User: The target is a PEGA domain-containing protein from an unclassified Caudoviricetes virus: MLLQILPNPGGDPETFDLTFNVTDADGAVEGASVTVDNKTCTTGSAGCCTIKGVAKGEQTVVVSKTGYNDYSSSITVSANDTVSVVLTKG
The starting binder is a nanobody, numbered sequentially along its chain: EVQLVESGGGLVQAGGSLRLSCAASGSIGSIVFMGWYRQAPGKQRVVVASIDNKGSPFYSNSVKGRFTISRDNAKNTVYLQMNSLKPEDTAVYYCWLFDIDDNEYWGQGTQVTVSS

The two are predicted to dock like this:
């Protein structure tokens, strides 16, 4: 008789997609590097980019661009969501 | 293919109001942001306002308190209510969309002219 492993209860998705909007005092910040869950996206001309497949739970958002102060913040990931980031020039 | 149809621009006296509309149609994926940018003569195109799929808005400092962005997800339509208009608001206003796959779409632009 084969030993069966019972399926885990619950149906919550384990990963979510996060879309970032990166701005400064003058508007959208293009070319910013956004890192979450060891995944990276780079903002386009509108200051936005998406990281897909971010693990559920507490995650650290790191955003950087040459000429700007680095940004780091904690977020709780529990659904597909948007994250707004404001950078300051260094 | 996505099509953006803008309306509501025109000429208005300072202190007046205009309401812009932009409807998106076609093969629209998961839209994350909708919004408005503007470009004055000789200037860069800059964000005016945007709104995410949960209705959470963003406003540039220059329009905060005077403009209101809203969104009808059922119609894939974004609106910009522009109150207390000033001559410095004169620009071409562009509808903008951003989807989950990082595609962005731009309208053709609508002229807003505010006379003193």
């Amino acid at each position: 008789m084969l030993l069966q492993i019972l399926p885990n209860p619950g149906g919550d998705p384990e990963t979510f997609d996060l879309t970032f909007n990166v701005t400064d005092a003058d508007g959208a910040v293009e070319g910013a590097s956004v890192t979450v869950d060891n995944k990276t996206c780079t903002t386009g001309s509108a200051g936005c980019c998406t990281i897909k497949g971010v693990a559920k739970g507490e995650q650290t958002v790191v955003v950087s661009k040459t000429g700007y102060n680095d940004y780091s913040s904690s977020i709780t990931v529990s659904a597909n969501d948007t994250v707004s980031v404001v950078l300051t020039k260094g | 293919e996505v099509q953006l149809v803008e309306s509501g621009g025109g000429l208005v006296q300072a202190g007046g109001s205009l309401r812009l509309s932009c409807a998106a149609s076609g093969s629209i994926g998961s839209i994350v942001f909708m919004g408005w940018y503007r470009q004055a003569p000789g200037k860069q195109r800059v964000v005016v306002a945007s709104i995410d799929n949960k209705g959470s808005p963003f406003y540039s400092n220059s329009v905060k308190g005077r403009f209101t962005i809203s969104r009808d997800n059922a119609k894939n339509t974004v609106y910009l209510q522009m109150n207390s208009l000033k001559p410095e608001d004169t620009a071409v206003y562009y509808c903008w969309l951003f989807d989950i796959d990082d595609n962005e779409y731009w309208g053709q632009g609508t002229q807003v002219t505010v006379s003193s």
Where do they meet?

Advisor: On the target's strands around Thr19, Cys48, Thr50 and Thr82, and its loop at Ser45 and Ala46. All structures and binding effects here are computed, not measured. Each candidate is built on and compared with the best design so far, the reference.

User: Would you keep or drop alanine in place of the binder's Asp102?

Advisor: Drop it; predicted binding suffers greatly. Asp102, in CDR3, touches the target's Cys49 and hydrogen-bonds to Thr50, backbone included. Alanine's side chain cannot hydrogen-bond, which may be why no reliable complex emerges.

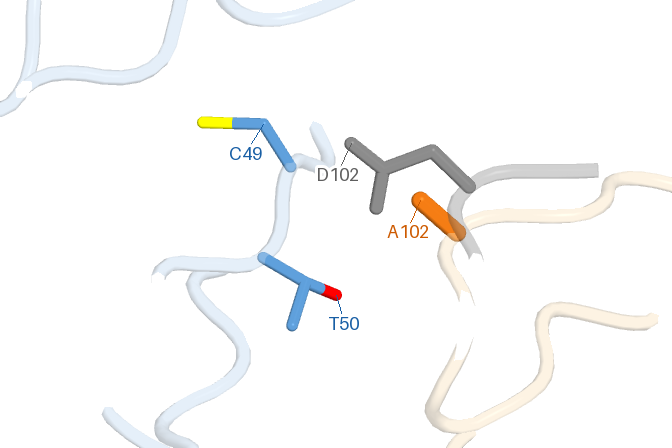
Alanine in place of Asp102 near the target's Cys49 and Thr50, with the old side chain gray, the new orange and target residues blue. Throughout, dashed lines are the polar contacts of just the one model drawn; the discussion ignores those that don't recur across predictions.

User: Does binding rise with arginine in place of Phe98 and phenylalanine in place of Ile100?

Advisor: No, it is predicted to fall steeply, leaving no dependable pose. In CDR3, Phe98 covers the target's Thr19, Cys48 and Cys49, while Ile100 meets Asp17 and Thr50. Charge on that uncharged patch or extra bulk beside it could be responsible.

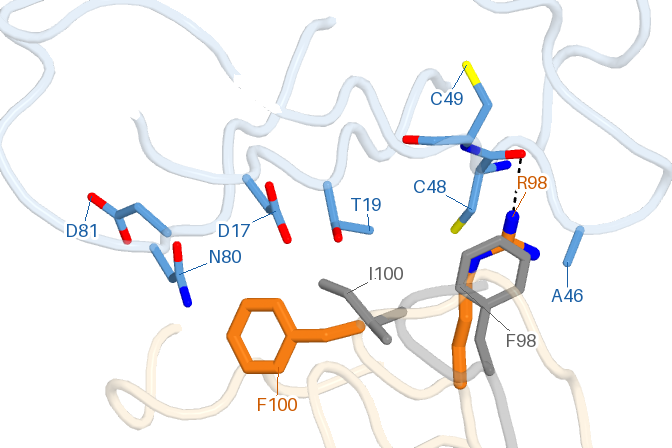
Arginine at 98 and phenylalanine at 100, with the target's Asp17, Thr19, Cys48 and Cys49.

User: Could leucine in place of Phe98, with asparagine in place of Asp99, cost some grip?

Advisor: Yes, the modelled grip loosens greatly, and the placement becomes uncertain. Asp99 only grazes the target's Thr50, so losing Phe98's flat ring is the likelier cause, though neither replacement is isolated.

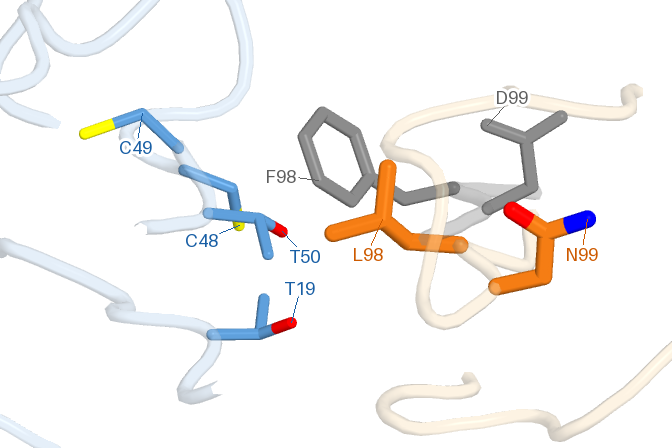
Leucine at 98 and asparagine at 99, with the target's Thr19, Cys48, Cys49 and Thr50.

User: Where does arginine in place of Asp52, with threonine in place of Ile100, land?

Advisor: Far below the reference in predicted binding, without a trustworthy pose. The binder's Asp52, in CDR2, hydrogen-bonds to the target's Thr82. Arginine reverses its charge, and threonine offers the target's Asp17 and Thr50 less hydrocarbon; either could hurt.

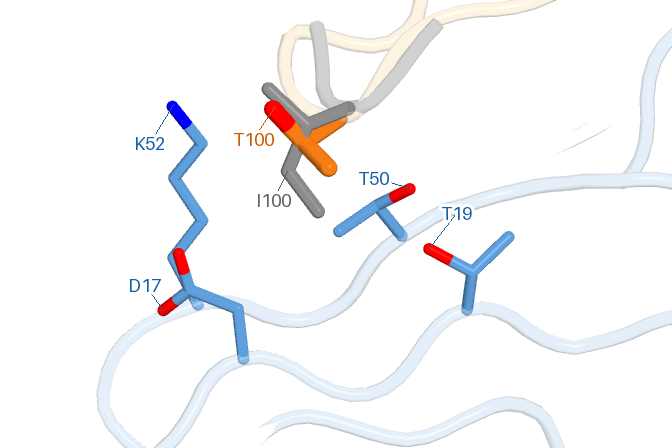
Threonine at 100, with the target's Asp17, Thr19, Thr50 and Lys52.

User: Keep or drop arginine in place of Ser50, together with lysine in place of Asp101?

Advisor: Drop it; computed binding is far worse, with no convincing complex. Ser50, in CDR2, merely brushes the target's Asn21, but Asp101, in CDR3, forms a salt bridge with the target's Lys52. Like charges may now repel there, though the arginine could also contribute.

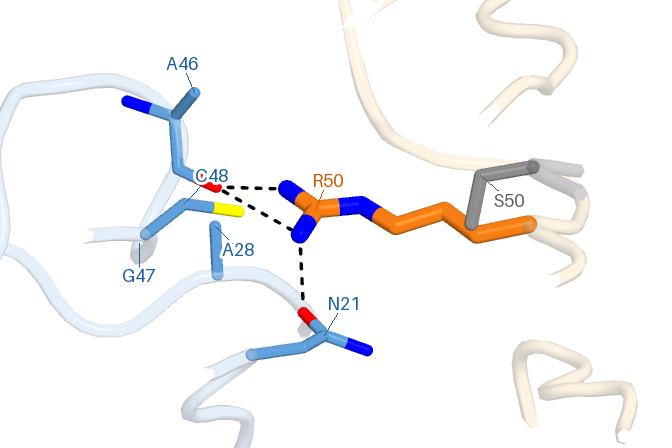
Arginine at 50, with the target's Asn21, Ala46 and Cys48.

User: Determine whether binding rises with alanine in place of Phe98.

Advisor: No, it falls sharply in the prediction, and no reliable pose remains. This lone replacement suggests the ring matters: a methyl group cannot span the target's Thr19, Cys48 and Cys49.

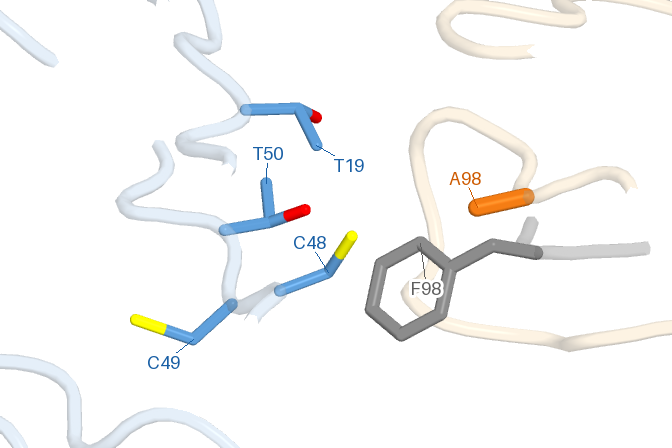
Alanine at 98, with the target's Thr19, Cys48 and Cys49.

User: Could tyrosine in place of Phe33 weaken the hold?

Advisor: No, the predicted hold tightens, making this the reference. Phe33, in CDR1, touches the target's Thr19, Asn21, Cys48 and Thr82; tyrosine retains Cys48 and Thr82. The binder's Ile100 gains the target's Lys52, while Phe98 loses Cys49. The hydroxyl shows no hydrogen bond, so the contacts leave the gain unexplained.

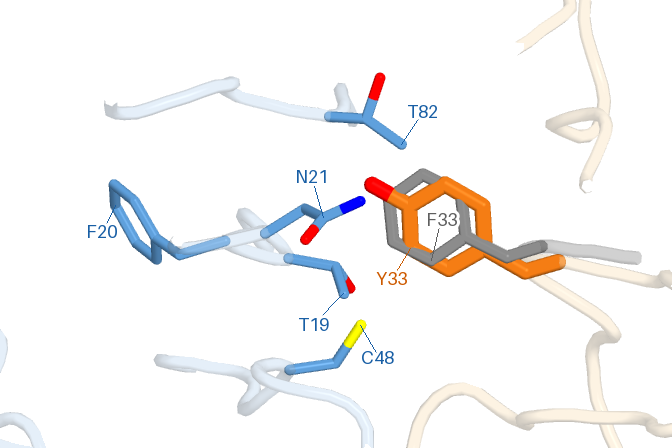
Tyrosine at 33, with the target's Thr19, Asn21, Cys48 and Thr82.

User: How does tyrosine in place of Trp96 compare with the reference?

Advisor: Far below it, by prediction. Both CDR3 rings rest against the target's Ala46, and the binder's Tyr37 and Phe98 even gain contact with Ala46 and Cys49, respectively. The contacts don't explain the loss; perhaps the larger ring supports the loop.

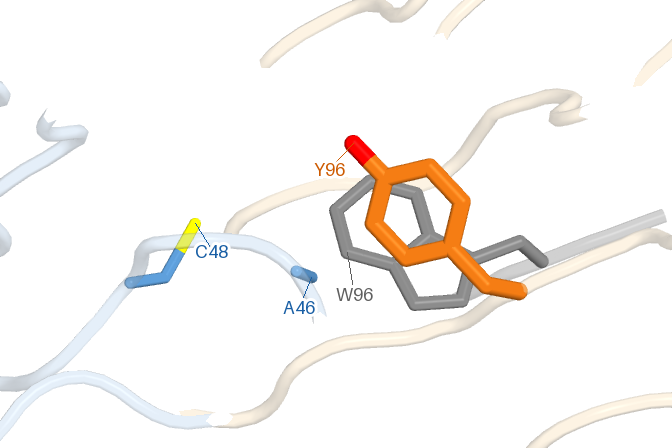
Tyrosine at 96, with the target's Ala46 and Cys48.

User: Would you keep tryptophan in place of Phe98?

Advisor: No, drop it; expected binding suffers badly, and the pose becomes unreliable. Phenylalanine lies against the target's Thr19 and Cys48. With both smaller and larger residues faring poorly, this spot seems to demand a close fit.

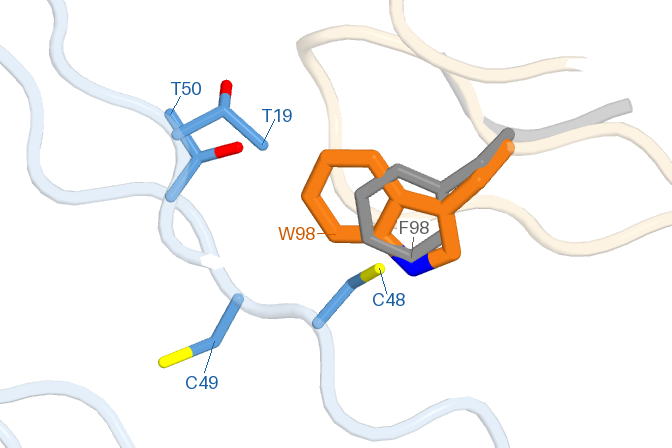
Tryptophan at 98, with the target's Thr19, Cys48, Cys49 and Thr50.

User: Does binding rise with methionine in place of Tyr33 and lysine in place of Ile100?

Advisor: No, predicted binding plunges, with no credible pose. Methionine removes the ring against the target's Cys48 and Thr82. Lysine brings positive charge where Ile100 touches the target's Asp17, Thr50 and Lys52. Either could be at fault.

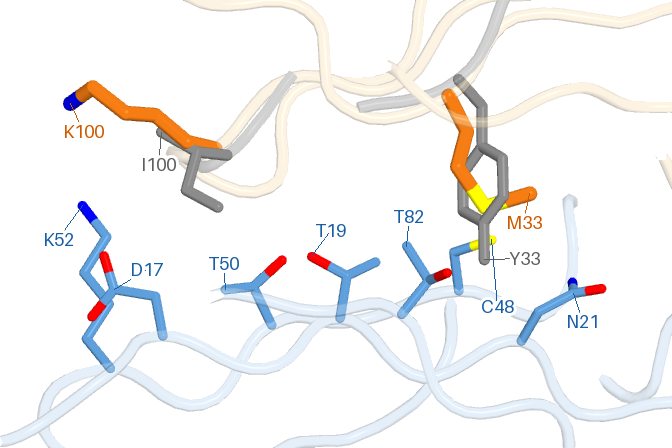
Methionine at 33 and lysine at 100, with the target's Asp17, Cys48, Thr50, Lys52 and Thr82.

User: Could lysine in place of Ser50 cost some grip?

Advisor: No, the computed grip tightens, and this becomes the reference. Serine has no steady contact, whereas lysine reaches far enough to hydrogen-bond with the target's Asn21 and Ala46 backbone. The binder's framework Tyr37 also bonds to that backbone. These links plausibly explain the gain; arginine appears only in a paired replacement, so its own effect is unknown.

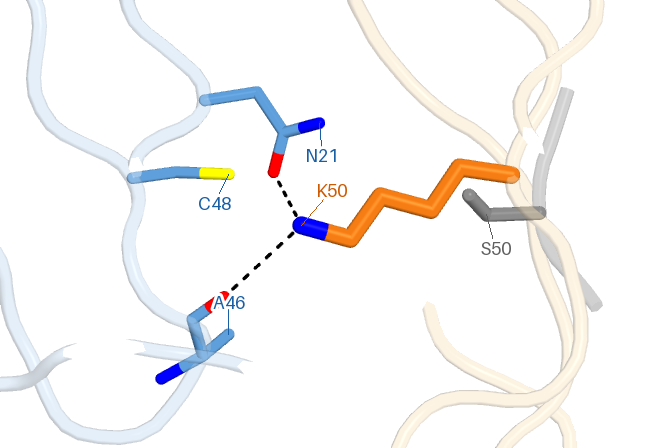
Lysine at 50, with the target's Asn21, Ala46 and Cys48.

User: Where does phenylalanine back in place of Tyr33 land?

Advisor: On par in the prediction, so tyrosine stays. Here both rings touch the target's Thr19, Asn21, Cys48 and Thr82, although the binder's Tyr37 loses Ala46 and Lys50 rests less against Asn21. With Lys50 present, the hydroxyl seems dispensable.

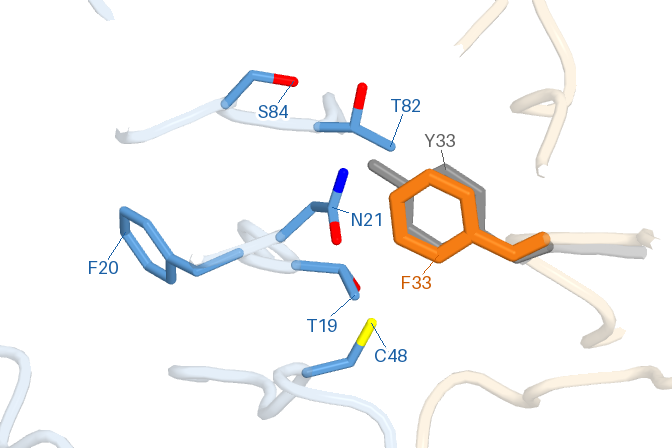
Phenylalanine at 33, with the target's Thr19, Asn21, Cys48 and Thr82.

User: Keep or drop tryptophan in place of Phe58, with asparagine in place of Asp102?

Advisor: Keep both as the new reference; predicted binding improves. The larger CDR2 ring extends from the target's Thr23 to Gly27 and Ala28. Asn102 still bonds to the target's Thr50 backbone but gives up Cys49 and the bond to Thr50's side chain. Nearby contacts shift too, with the binder's Tyr37 bonding to Ser45 and Val47 meeting Ala46. Neither replacement can be credited alone.

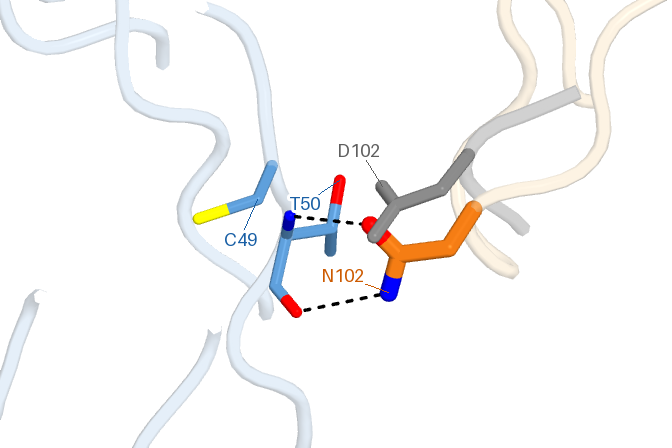
Asparagine at 102, with the target's Cys49 and Thr50.

User: Determine whether binding rises with asparagine in place of Asp101.

Advisor: No, modelled binding stays about flat, so aspartate remains. The salt bridge to the target's Lys52 becomes a hydrogen bond with close contact, suggesting that a neutral polar partner suffices.

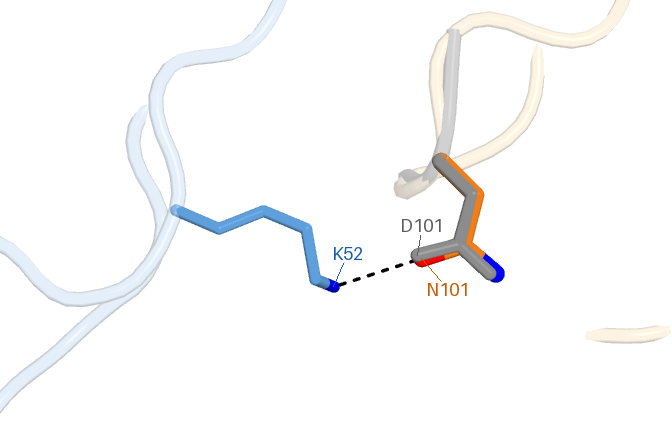
Asparagine at 101, with the target's Lys52.

User: Could arginine in place of Lys54 loosen the grip?

Advisor: No, the predicted grip is much as before, and lysine stays. Either positive side chain forms a salt bridge from CDR2 to the target's Asp81.

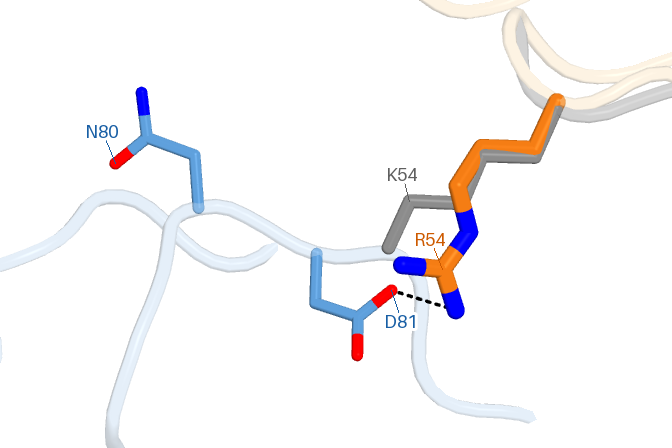
Arginine at 54, with the target's Asn80 and Asp81.

User: Where does valine in place of Tyr33, with glutamine in place of Asn102, land?

Advisor: Far below the reference, as computed. Valine only skims the target's Thr19 and Cys48 and loses Thr82, while glutamine keeps the Thr50 backbone bond and adds Cys49. The binder's Tyr37, Val47 and Lys50 also shed contacts. The missing ring is the likelier cause, but it is not isolated.

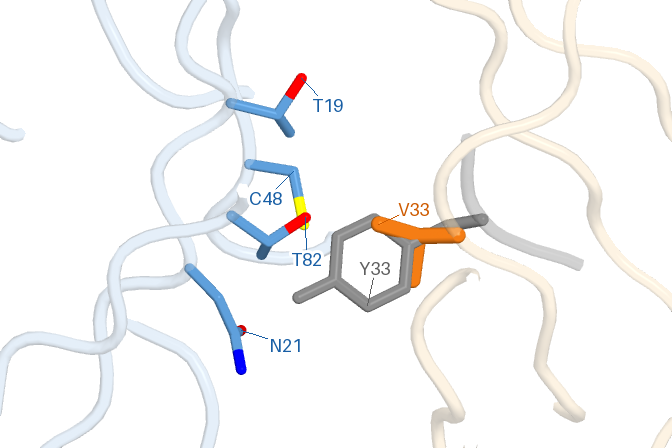
Valine at 33, with the target's Thr19, Asn21, Cys48 and Thr82.

User: Which design is best overall?

Advisor: The one carrying Tyr33, Lys50, Trp58 and Asn102, predicted to bind far better than the start, with a confidently modelled interface: EVQLVESGGGLVQAGGSLRLSCAASGSIGSIVYMGWYRQAPGKQRVVVAKIDNKGSPWYSNSVKGRFTISRDNAKNTVYLQMNSLKPEDTAVYYCWLFDIDNNEYWGQGTQVTVSS

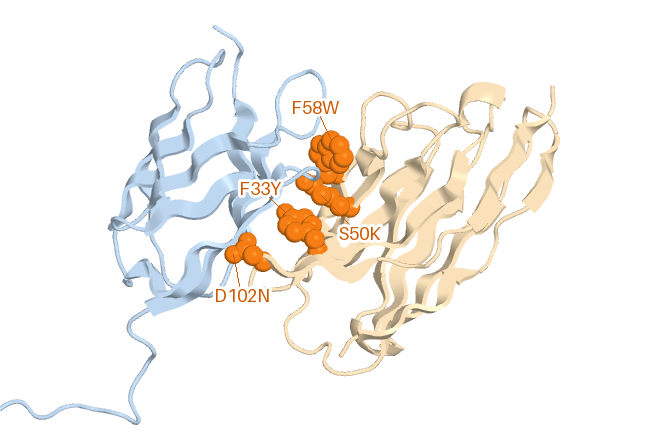
The final complex, target pale blue and binder pale orange, with side chains that differ from the start as orange spheres.

User: What does this target want from a binder?

Advisor: The predictions favor aromatic rings over the target's Thr19 and Cys48: phenylalanine specifically at binder position 98, and tyrosine or phenylalanine at 33. They favor tryptophan at 96 beside the target's Ala46, and lysine at 50 reaching Asn21 and the Ala46 backbone. Tryptophan at 58 and asparagine at 102 help as a pair.

Around that core, the models accept aspartate or asparagine at 101 facing the target's Lys52, either again at 102 bonding to Thr50, and lysine or arginine at 54 facing Asp81. The binder's Ile100 and Asp52 are safest retained, though they change only in paired replacements. Avoid resizing Phe98, shrinking Trp96 or putting alanine at 102, and be wary of a nonaromatic residue at 33 or positive charge near the target's Lys52.